# Mutating an antibody Fv against MutT

The target is the DNA mismatch repair protein MutT from Deinococcus cellulosilyticus.

Target sequence: MKKANGMILEQPLIQNAAGMVVINAQQQILLQQRASGLWDLPGGHLEPGESLEECAFRETLEETGLQVHAAHLLGVASGKDVYVDTPEGQRIFYVTAIYQAKAFEGELSCSSESKAVGFFPLHSLPDVISPSVKCVLQHLRENGL

Starting Fv, numbered sequentially along each chain: VH: QVQLVQSGAEVKKPGSSVKVSCKASGYTYTDDGAHWVRQAPGQGLEWMGWIDLEYGYIQYNEKFKGRVTITADKSTSTAYMELSSLRSEDTAVYYCARSEGKDDYWGQGTTVTVSS VL: DIQMTQSPSSLSASVGDRVTITCKASQNILKVLAWYQQKPGKAPKSLISSASYLQSGVPSRFSGSGSGTDFTLTISSLQPEDFATYFCQQSVDTPFTFGQGTKVEIK

Backbone model:
């Protein structure tokens, strides 16, 4: 949208987001379950005034209780095939910066906004996972994890 | 108070279609999902499919794939389920259900009777 | 598909009894399990989500516990309005399957 004025323009939307890959010592990946039942990385939409890294840290803490102290950029999910279609027929192209935590602390806690958080073995994920998780899995396989 | 209000009962002939609506009120319709569940007379509950309203994901129970279509209209806070090629065994009460975080809500049900 | 098996299929109890219903999942579902109450001719009513999270307006005599594959719904002191059929449902992965139900009848 060009301007926040209550009108929606008839052009494709681009949504900026950030996500966090947290892998524990047992080679399990942290996922959070959205209210709908979809499993996703910790993460969310970029807010005005924050960097993508700050977004990933903030959302991970809010959604899972884990405090990330250091991370590196794993990659960016974007492109002609990286979109979702809303029920209203709007196509939203996502540009999602995906970080991997290098250091984190705290105890898992589930926010009131999500159904669950948990660590999953990389070979034993639920079938209902987000595009960001699919991208991460492909990246990890290509790098021998 | 979150409330889910469904459209009224329907009597249908085999081979036709039915479209059930489920209107939500009392909360923000921005980041939850809508589920459809049915219950044939004297039977248990059967999950038919869902739509994730934030990402637009739709998934159907394979049992109904090809005959069921789930849609939503955020501007009216209404989800829809359409079942085509109706058979007598589709006679059931059809429920919508929605979640917001850990809070779960059910509609009152819509009776669909399929008879020749 | 994740199969959900409830026990018992039915039970008879008196007002004031402690009632326990179990639900077993065929694989690990973490705590992503809900309990519903259904009376004849009525929609299901949500009692518990996320294994132990009590829904708004549900009396405190209802409680849920469990993690992984084994879950329990407990009614600490059965009341006349609690005679109904109870269902569990997992929502960790699709299809989001229900247990077959447990009918609680008056003795």
């Amino acid at each position: 949208m060009k301007k926040a004025n209550g009108m929606i323009l008839e052009q494709p939307l681009i949504q900026n987001a950030a996500g966090m890959v947290v892998i524990n010592a047992q080679q399990q990946i942290l996922l959070q379950q959205r209210a709908s039942g979809l499993w996703d990385l910790p993460g969310g939409h970029l807010e005005p005034g924050e960097s993508l890294e700050e977004c990933a840290f903030r959302e991970t803490l809010e959604e899972t209780g884990l405090q990330v102290h250091a991370a590196h950029l794993l990659g960016v999910a974007s492109g002609k095939d990286v979109y979702v279609d809303t029920p209203e027929g709007q196509r939203i192209f996502y540009v999602t910066a995906i970080y991997q935590a290098k250091a984190f602390e705290g105890e898992l806690s589930c926010s009131s906004e999500s159904k669950a958080v948990g660590f999953f073995p990389l070979h034993s994920l639920p079938d209902v996972i987000s595009p960001s998780v699919k991208c991460v899995l492909q990246h990890l396989r290509e790098n021998g994890l | 108070q979150v409330q889910l209000v469904q459209s009224g009962a329907e009597v249908k002939k085999p081979g036709s279609s039915v479209k059930v609506s489920c209107k939500a009120s009392g909360y923000t319709y921005t980041d939850d999902g809508a589920h459809w569940v049915r219950q044939a007379p004297g039977q248990g509950l059967e999950w038919m499919g869902w739509i994730d309203l934030e990402y637009g994901y739709i998934q159907y129970n394979e049992k109904f794939k090809g005959r069921v279509t789930i849609t939503a209209d955020k501007s009216t806070s209404t989800a829809y389920m359409e079942l085509s090629s109706l058979r007598s065994e589709d006679t059931a009460v059809y429920y919508c259900a929605r979640s917001e975080g850990k809070d779960d809500y059910w509609g009152q049900g819509t009776t669909v009777t399929v008879s020749s | 598909d994740i199969q959900m098996t409830q026990s018992p299929s039915s039970l008879s109890a008196s007002v004031g009894d402690r009632v326990t219903i179990t639900c077993k999942a065929s694989q690990n579902i973490l705590k992503v399990l809900a309990w519903y109450q259904q009376k004849p001719g009525k929609a299901p009513k949500s009692l518990i989500s996320s294994a132990s999270y009590l829904q708004s307006g549900v009396p405190s005599r209802f409680s849920g516990s469990g993690s992984g594959t084994d879950f329990t719904l407990t009614i600490s002191s059965l009341q006349p309005e609690d005679f109904a059929t109870y269902f569990c449902q997992q929502s960790v992965d699709t299809p989001f399957t229900f247990g077959q139900g447990t009918k609680v009848e008056i003795k």

All structures and binding outcomes here are computational predictions, not assay results.

## Step 1: VH Y57Q, VL S91G

VH Y57Q with VL S91G is likely a large improvement. In CDR-H2, Y57 lies against target L38 and P131, whereas Q57 hydrogen-bonds to the target's I129 backbone, which may suit an amide better than a ring. VL G91 keeps the backbone hydrogen bond to target Q33. Neither mutation is isolated, and both enter the parent.

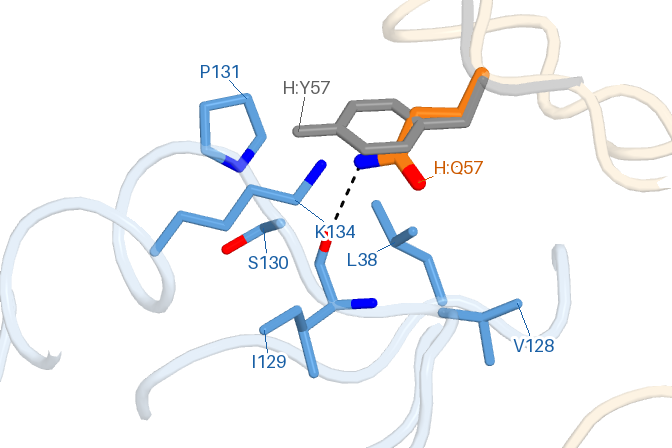
VH Y57Q near target L38, I129 and P131, with the old side chain gray, the new one orange and target residues blue. These views use one predicted model apiece and draw its polar contacts as dashes; the text counts only contacts that most of the models share.

## Step 2: VH D52N, VL G91P, VL F96H

Carrying VH D52N, VL G91P and VL F96H, the binder is probably much weaker than the parent, which stays. No reliable pose emerges. Proline may distort the CDR-L3 backbone that bonds to target Q33, and histidine makes the contact with target V128 more polar.

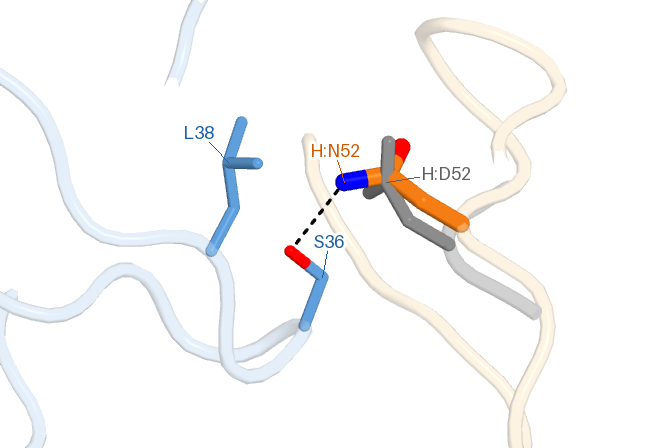
VH D52N beside target S36 and L38.

## Step 3: VH Q57Y, VH S99T, VL V32A

With VH Q57Y, VH S99T and VL V32A, predicted affinity falls sharply. Y57 trades the bond to target I129 for contact with L38, T99 loses the hydrogen bond to target K115, and the smaller A32 no longer reaches target W39. Any of these losses could contribute. The parent is kept.

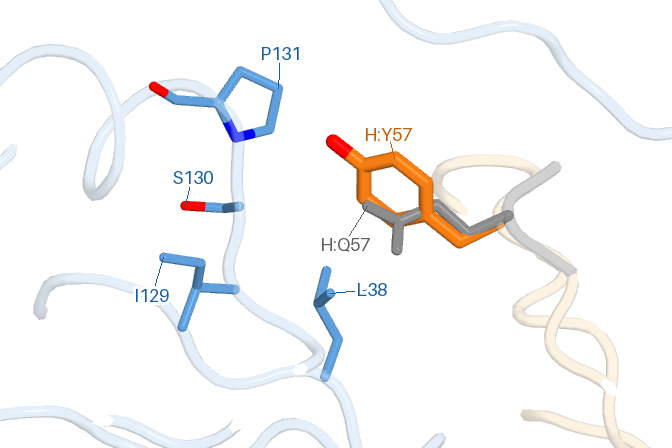
VH Q57Y near target L38, I129 and P131.

## Step 4: VH G33A, VL V32P, VL F96I

The set VH G33A, VL V32P and VL F96I is likely a major setback and is dropped. Its pose is uncertain. In the parent, VL V32 and F96 rest on target W39 and V128, so reshaping both may spoil the hydrophobic fit.

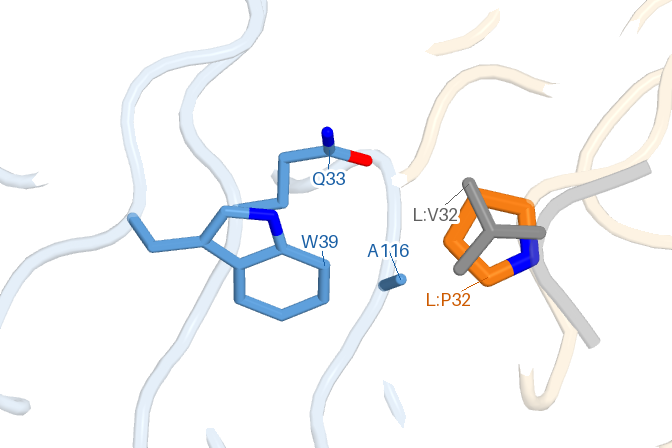
VL V32P near target Q33, W39 and A116.

## Step 5: VL L30I, VL G91D, VL V92F

Carrying VL L30I, G91D and V92F, the binder is probably weaker, so the parent stands. I30 still meets target F120, F92 retains the contacts with target W39 and F120, and D91 adds a salt bridge to target K115. These contacts do not explain the decline.

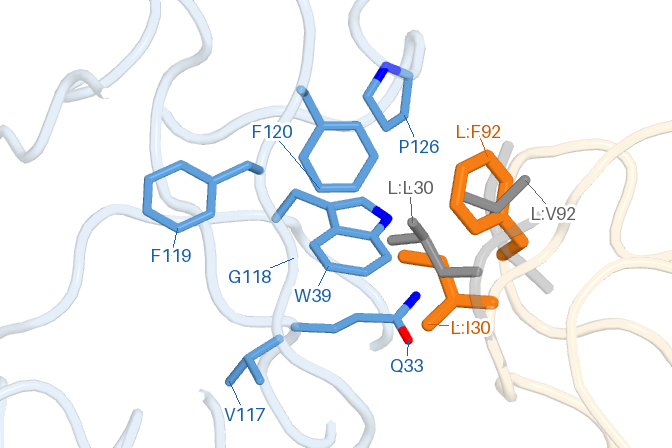
VL V92F and L30I near target W39, F120 and P126.

## Step 6: VH H35L, VL V92W

With VH H35L and VL V92W, computed affinity drops steeply, and neither is retained. No dependable pose is found. VH H35 only grazes target S36, but VL V92 sits against target W39 and F120 and bonds to W39 through its backbone. Tryptophan may be too bulky there.

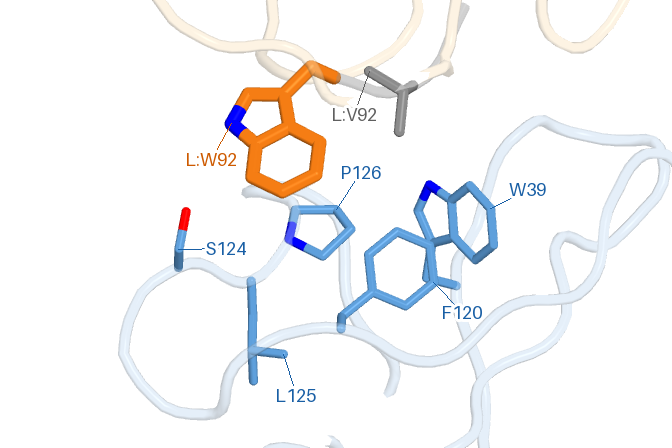
VL V92W near target W39, F120 and P126.

## Step 7: VH G33K, VH Y55N

VH G33K with Y55N is likely a large setback, leaving the parent unchanged. The complex cannot be modelled confidently. Asparagine removes the ring that covers target L38 and P131, while lysine puts a long, charged side chain close to target S36.

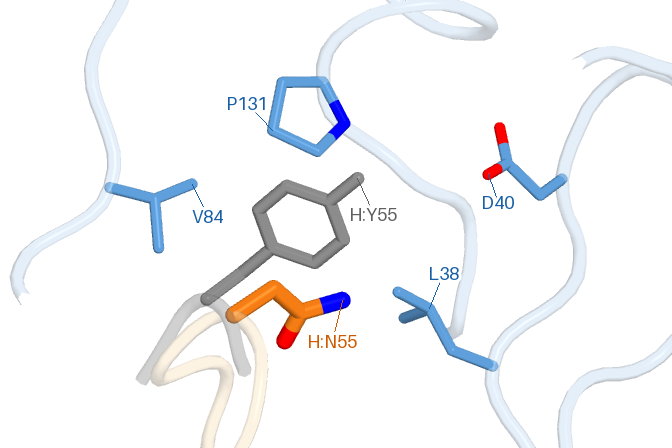
VH Y55N, overlaid on the parent's pose, near target L38, D40, V84 and P131.

## Step 8: VH Y29F, VH S99Q, VL D93S

Carrying VH Y29F, VH S99Q and VL D93S, the binder is probably far weaker and is set aside. Serine removes a negative charge near target D127, but D93 also hydrogen-bonds to that residue's backbone. In the parent, VH Y29 touches target E113 and S99 bonds to target K115. Without a reliable pose, the cause remains open.

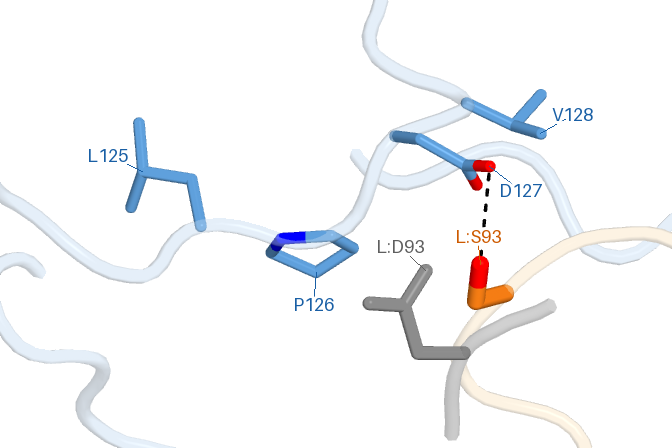
VL D93S beside target P126, D127 and V128.

## Step 9: VH D52N, VH E54D, VH Y55R

With VH D52N, E54D and Y55R, predicted affinity worsens greatly, and the parent remains. The pose is unresolved. The shorter D54 may not reach target R34, the salt-bridge partner of E54, and R55 brings positive charge near that arginine and the nonpolar L38 and P131.

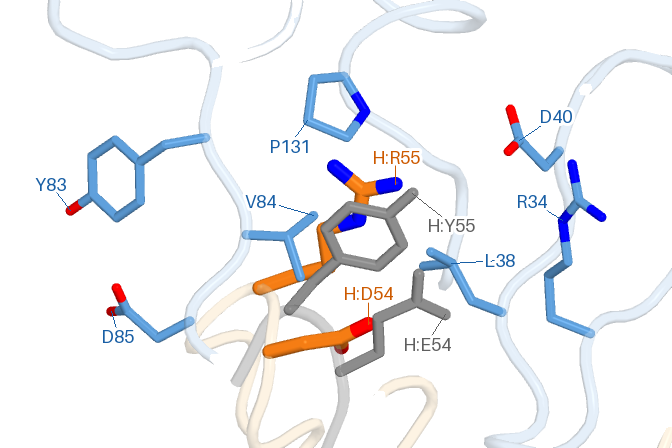
VH Y55R and E54D near target R34, L38 and P131.

## Step 10: VH D31G, VL S50Q, VL D93Y

Combining VH D31G, VL S50Q and VL D93Y is likely a severe setback, and none is kept. G31 forfeits a salt bridge to target R34. Y93 bonds to target S124 instead of D127, and neighboring VL V92 loses its hold on target W39. These losses may outweigh the added packing of Q50 against target K115 and A116.

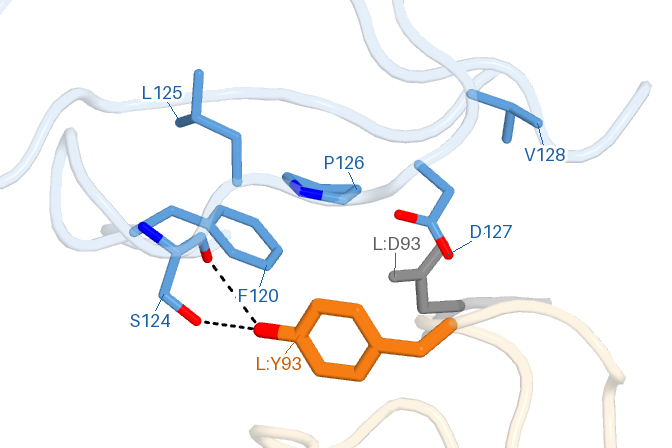
VL D93Y near target S124, P126 and D127.

## Step 11: VH T30I, VH D32S, VH D52E

Carrying VH T30I, D32S and D52E, the binder is probably stronger, and it becomes the parent. I30 reaches target P87, where threonine has no steady contact, and the longer E52 settles against target L38. S32 still only brushes target S36, while VH D31 gains hydrogen bonds to the target backbone at A35 and S36. The added packing plausibly helps, though individual contributions are unknown.

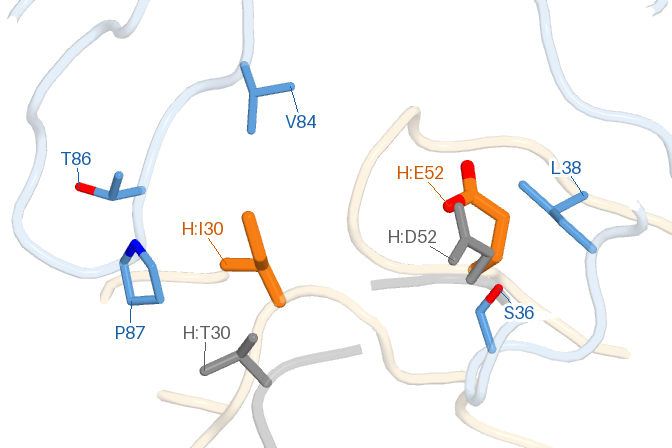
VH D52E and T30I near target S36, L38 and P87.

## Step 12: VH G33S, VH Y55E, VL G91D

With VH G33S, VH Y55E and VL G91D, modelled affinity declines, so the parent is retained. S33 bonds to the target's S36 backbone, and D91 preserves the bond to target Q33. E55 forms a salt bridge with target R34, but VH D31 loses its own, along with its bond to target A35. The new bridge may merely replace the old while placing charge against target L38 and P131.

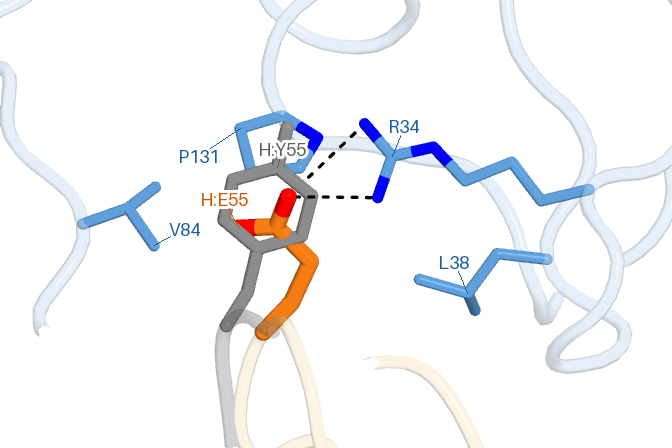
VH Y55E near target R34, L38, V84 and P131.

## Step 13: VH I30T, VH Q57Y, VL L30I

The set VH I30T, VH Q57Y and VL L30I is likely a setback and is discarded. VH T30 still touches target P87, and VL I30 still meets target W39 and F120. Y57 bonds to the target backbone at D127 instead of I129, and VH W50 loses its bond to target S36. As in step 3, giving up the I129 bond may be costly.

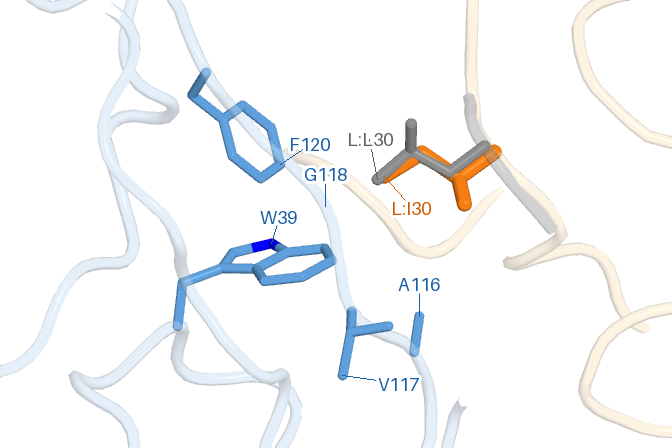
VL L30I beside target W39 and F120.

## Step 14: VH Y27L, VH E54L, VH G101I

Carrying VH Y27L, E54L and G101I, the binder is probably stronger than the parent and replaces it. In CDR-H3, I101 packs against target A35, E113 and S114, where glycine offers almost no contact. L54 gives up the salt bridge but lies against target R34 and V84, and L27 only skims target K3. VH E100 gains a backbone bond to target K115. Better surface filling may outweigh the lost charge pair.

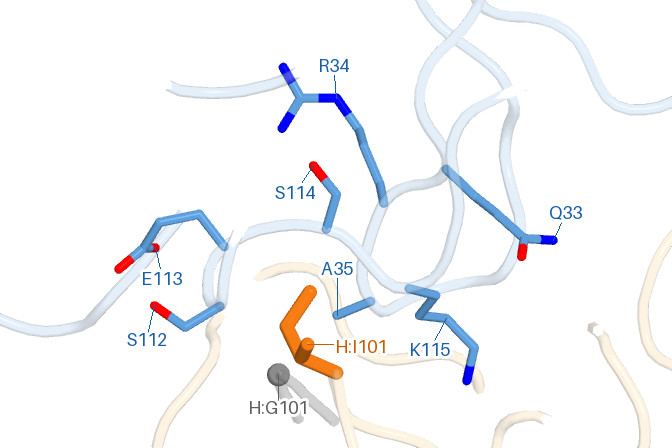
VH G101I near target A35, E113, S114 and K115.

## Step 15: VH G33D, VH Y55F, VL L30R

With VH G33D, VH Y55F and VL L30R, predicted affinity falls substantially, and the parent stays. No trustworthy pose results. F55 keeps the ring and loses only the hydroxyl, whereas D33 adds charge near target A35 and S36, and R30 replaces a leucine nestled against target W39 and F120. Those charges are plausible, but untested, causes.

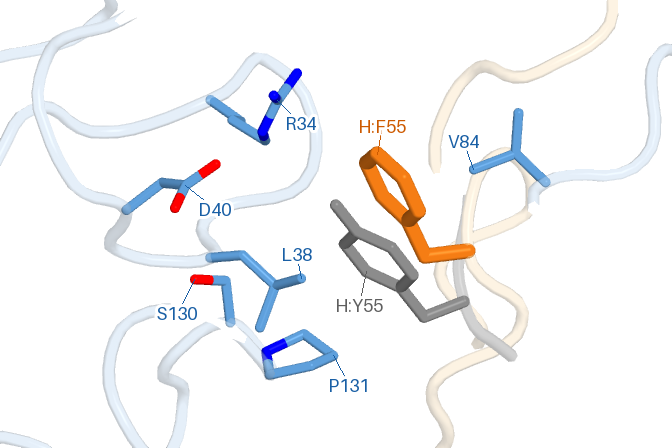
VH Y55F, overlaid on the parent's pose, near target L38, D40, V84 and P131.

## Final design

The best design comes from step 14 and is predicted, with a confidently modelled interface, to bind far better than the start. It carries VH Y27L, T30I, D32S, D52E, E54L, Y57Q and G101I, plus VL S91G.

Final sequence: VH: QVQLVQSGAEVKKPGSSVKVSCKASGLTYIDSGAHWVRQAPGQGLEWMGWIELLYGQIQYNEKFKGRVTITADKSTSTAYMELSSLRSEDTAVYYCARSEIKDDYWGQGTTVTVSS VL: DIQMTQSPSSLSASVGDRVTITCKASQNILKVLAWYQQKPGKAPKSLISSASYLQSGVPSRFSGSGSGTDFTLTISSLQPEDFATYFCQQGVDTPFTFGQGTKVEIK

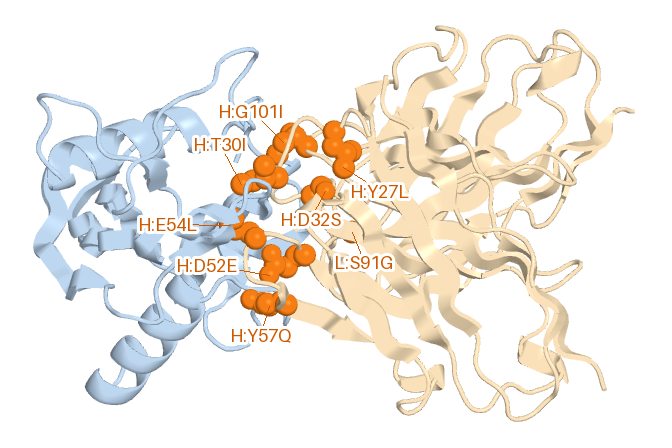
The final complex, with the target pale blue, the binder pale orange and side chains that differ from the start as orange spheres.

## What the predictions favor

Because mutations come in groups, these preferences are inferences. The predictions favor hydrophobic coverage on both chains: VH Y55 over target L38, V84 and P131; VH W50 and VL T94 on target V128; and VL L30 and V32 on target W39, with L30 also reaching F120. Aliphatic side chains at VH 30, 54 and 101 extend this packing to target P87, V84 and the A35/E113 region, respectively, and the chain of VH E52 rests on target L38.

The favored polar contacts largely involve backbone atoms: VH Q57 with target I129, VH S99 with A35, and VL G91, V92 and D93 with target Q33, W39 and D127. VH D31 supplies a salt bridge to target R34, while the stretch from VH T28 to D31 engages the target's N-terminus.

Every tested set that replaces VH G33, Y55 or S99, or VL L30, V32, V92, D93 or F96, is predicted to bind less well. The predictions also argue against asparagine at VH 52, tyrosine at VH 57, and aspartate or proline at VL 91, and a new salt bridge does not by itself signal a better design.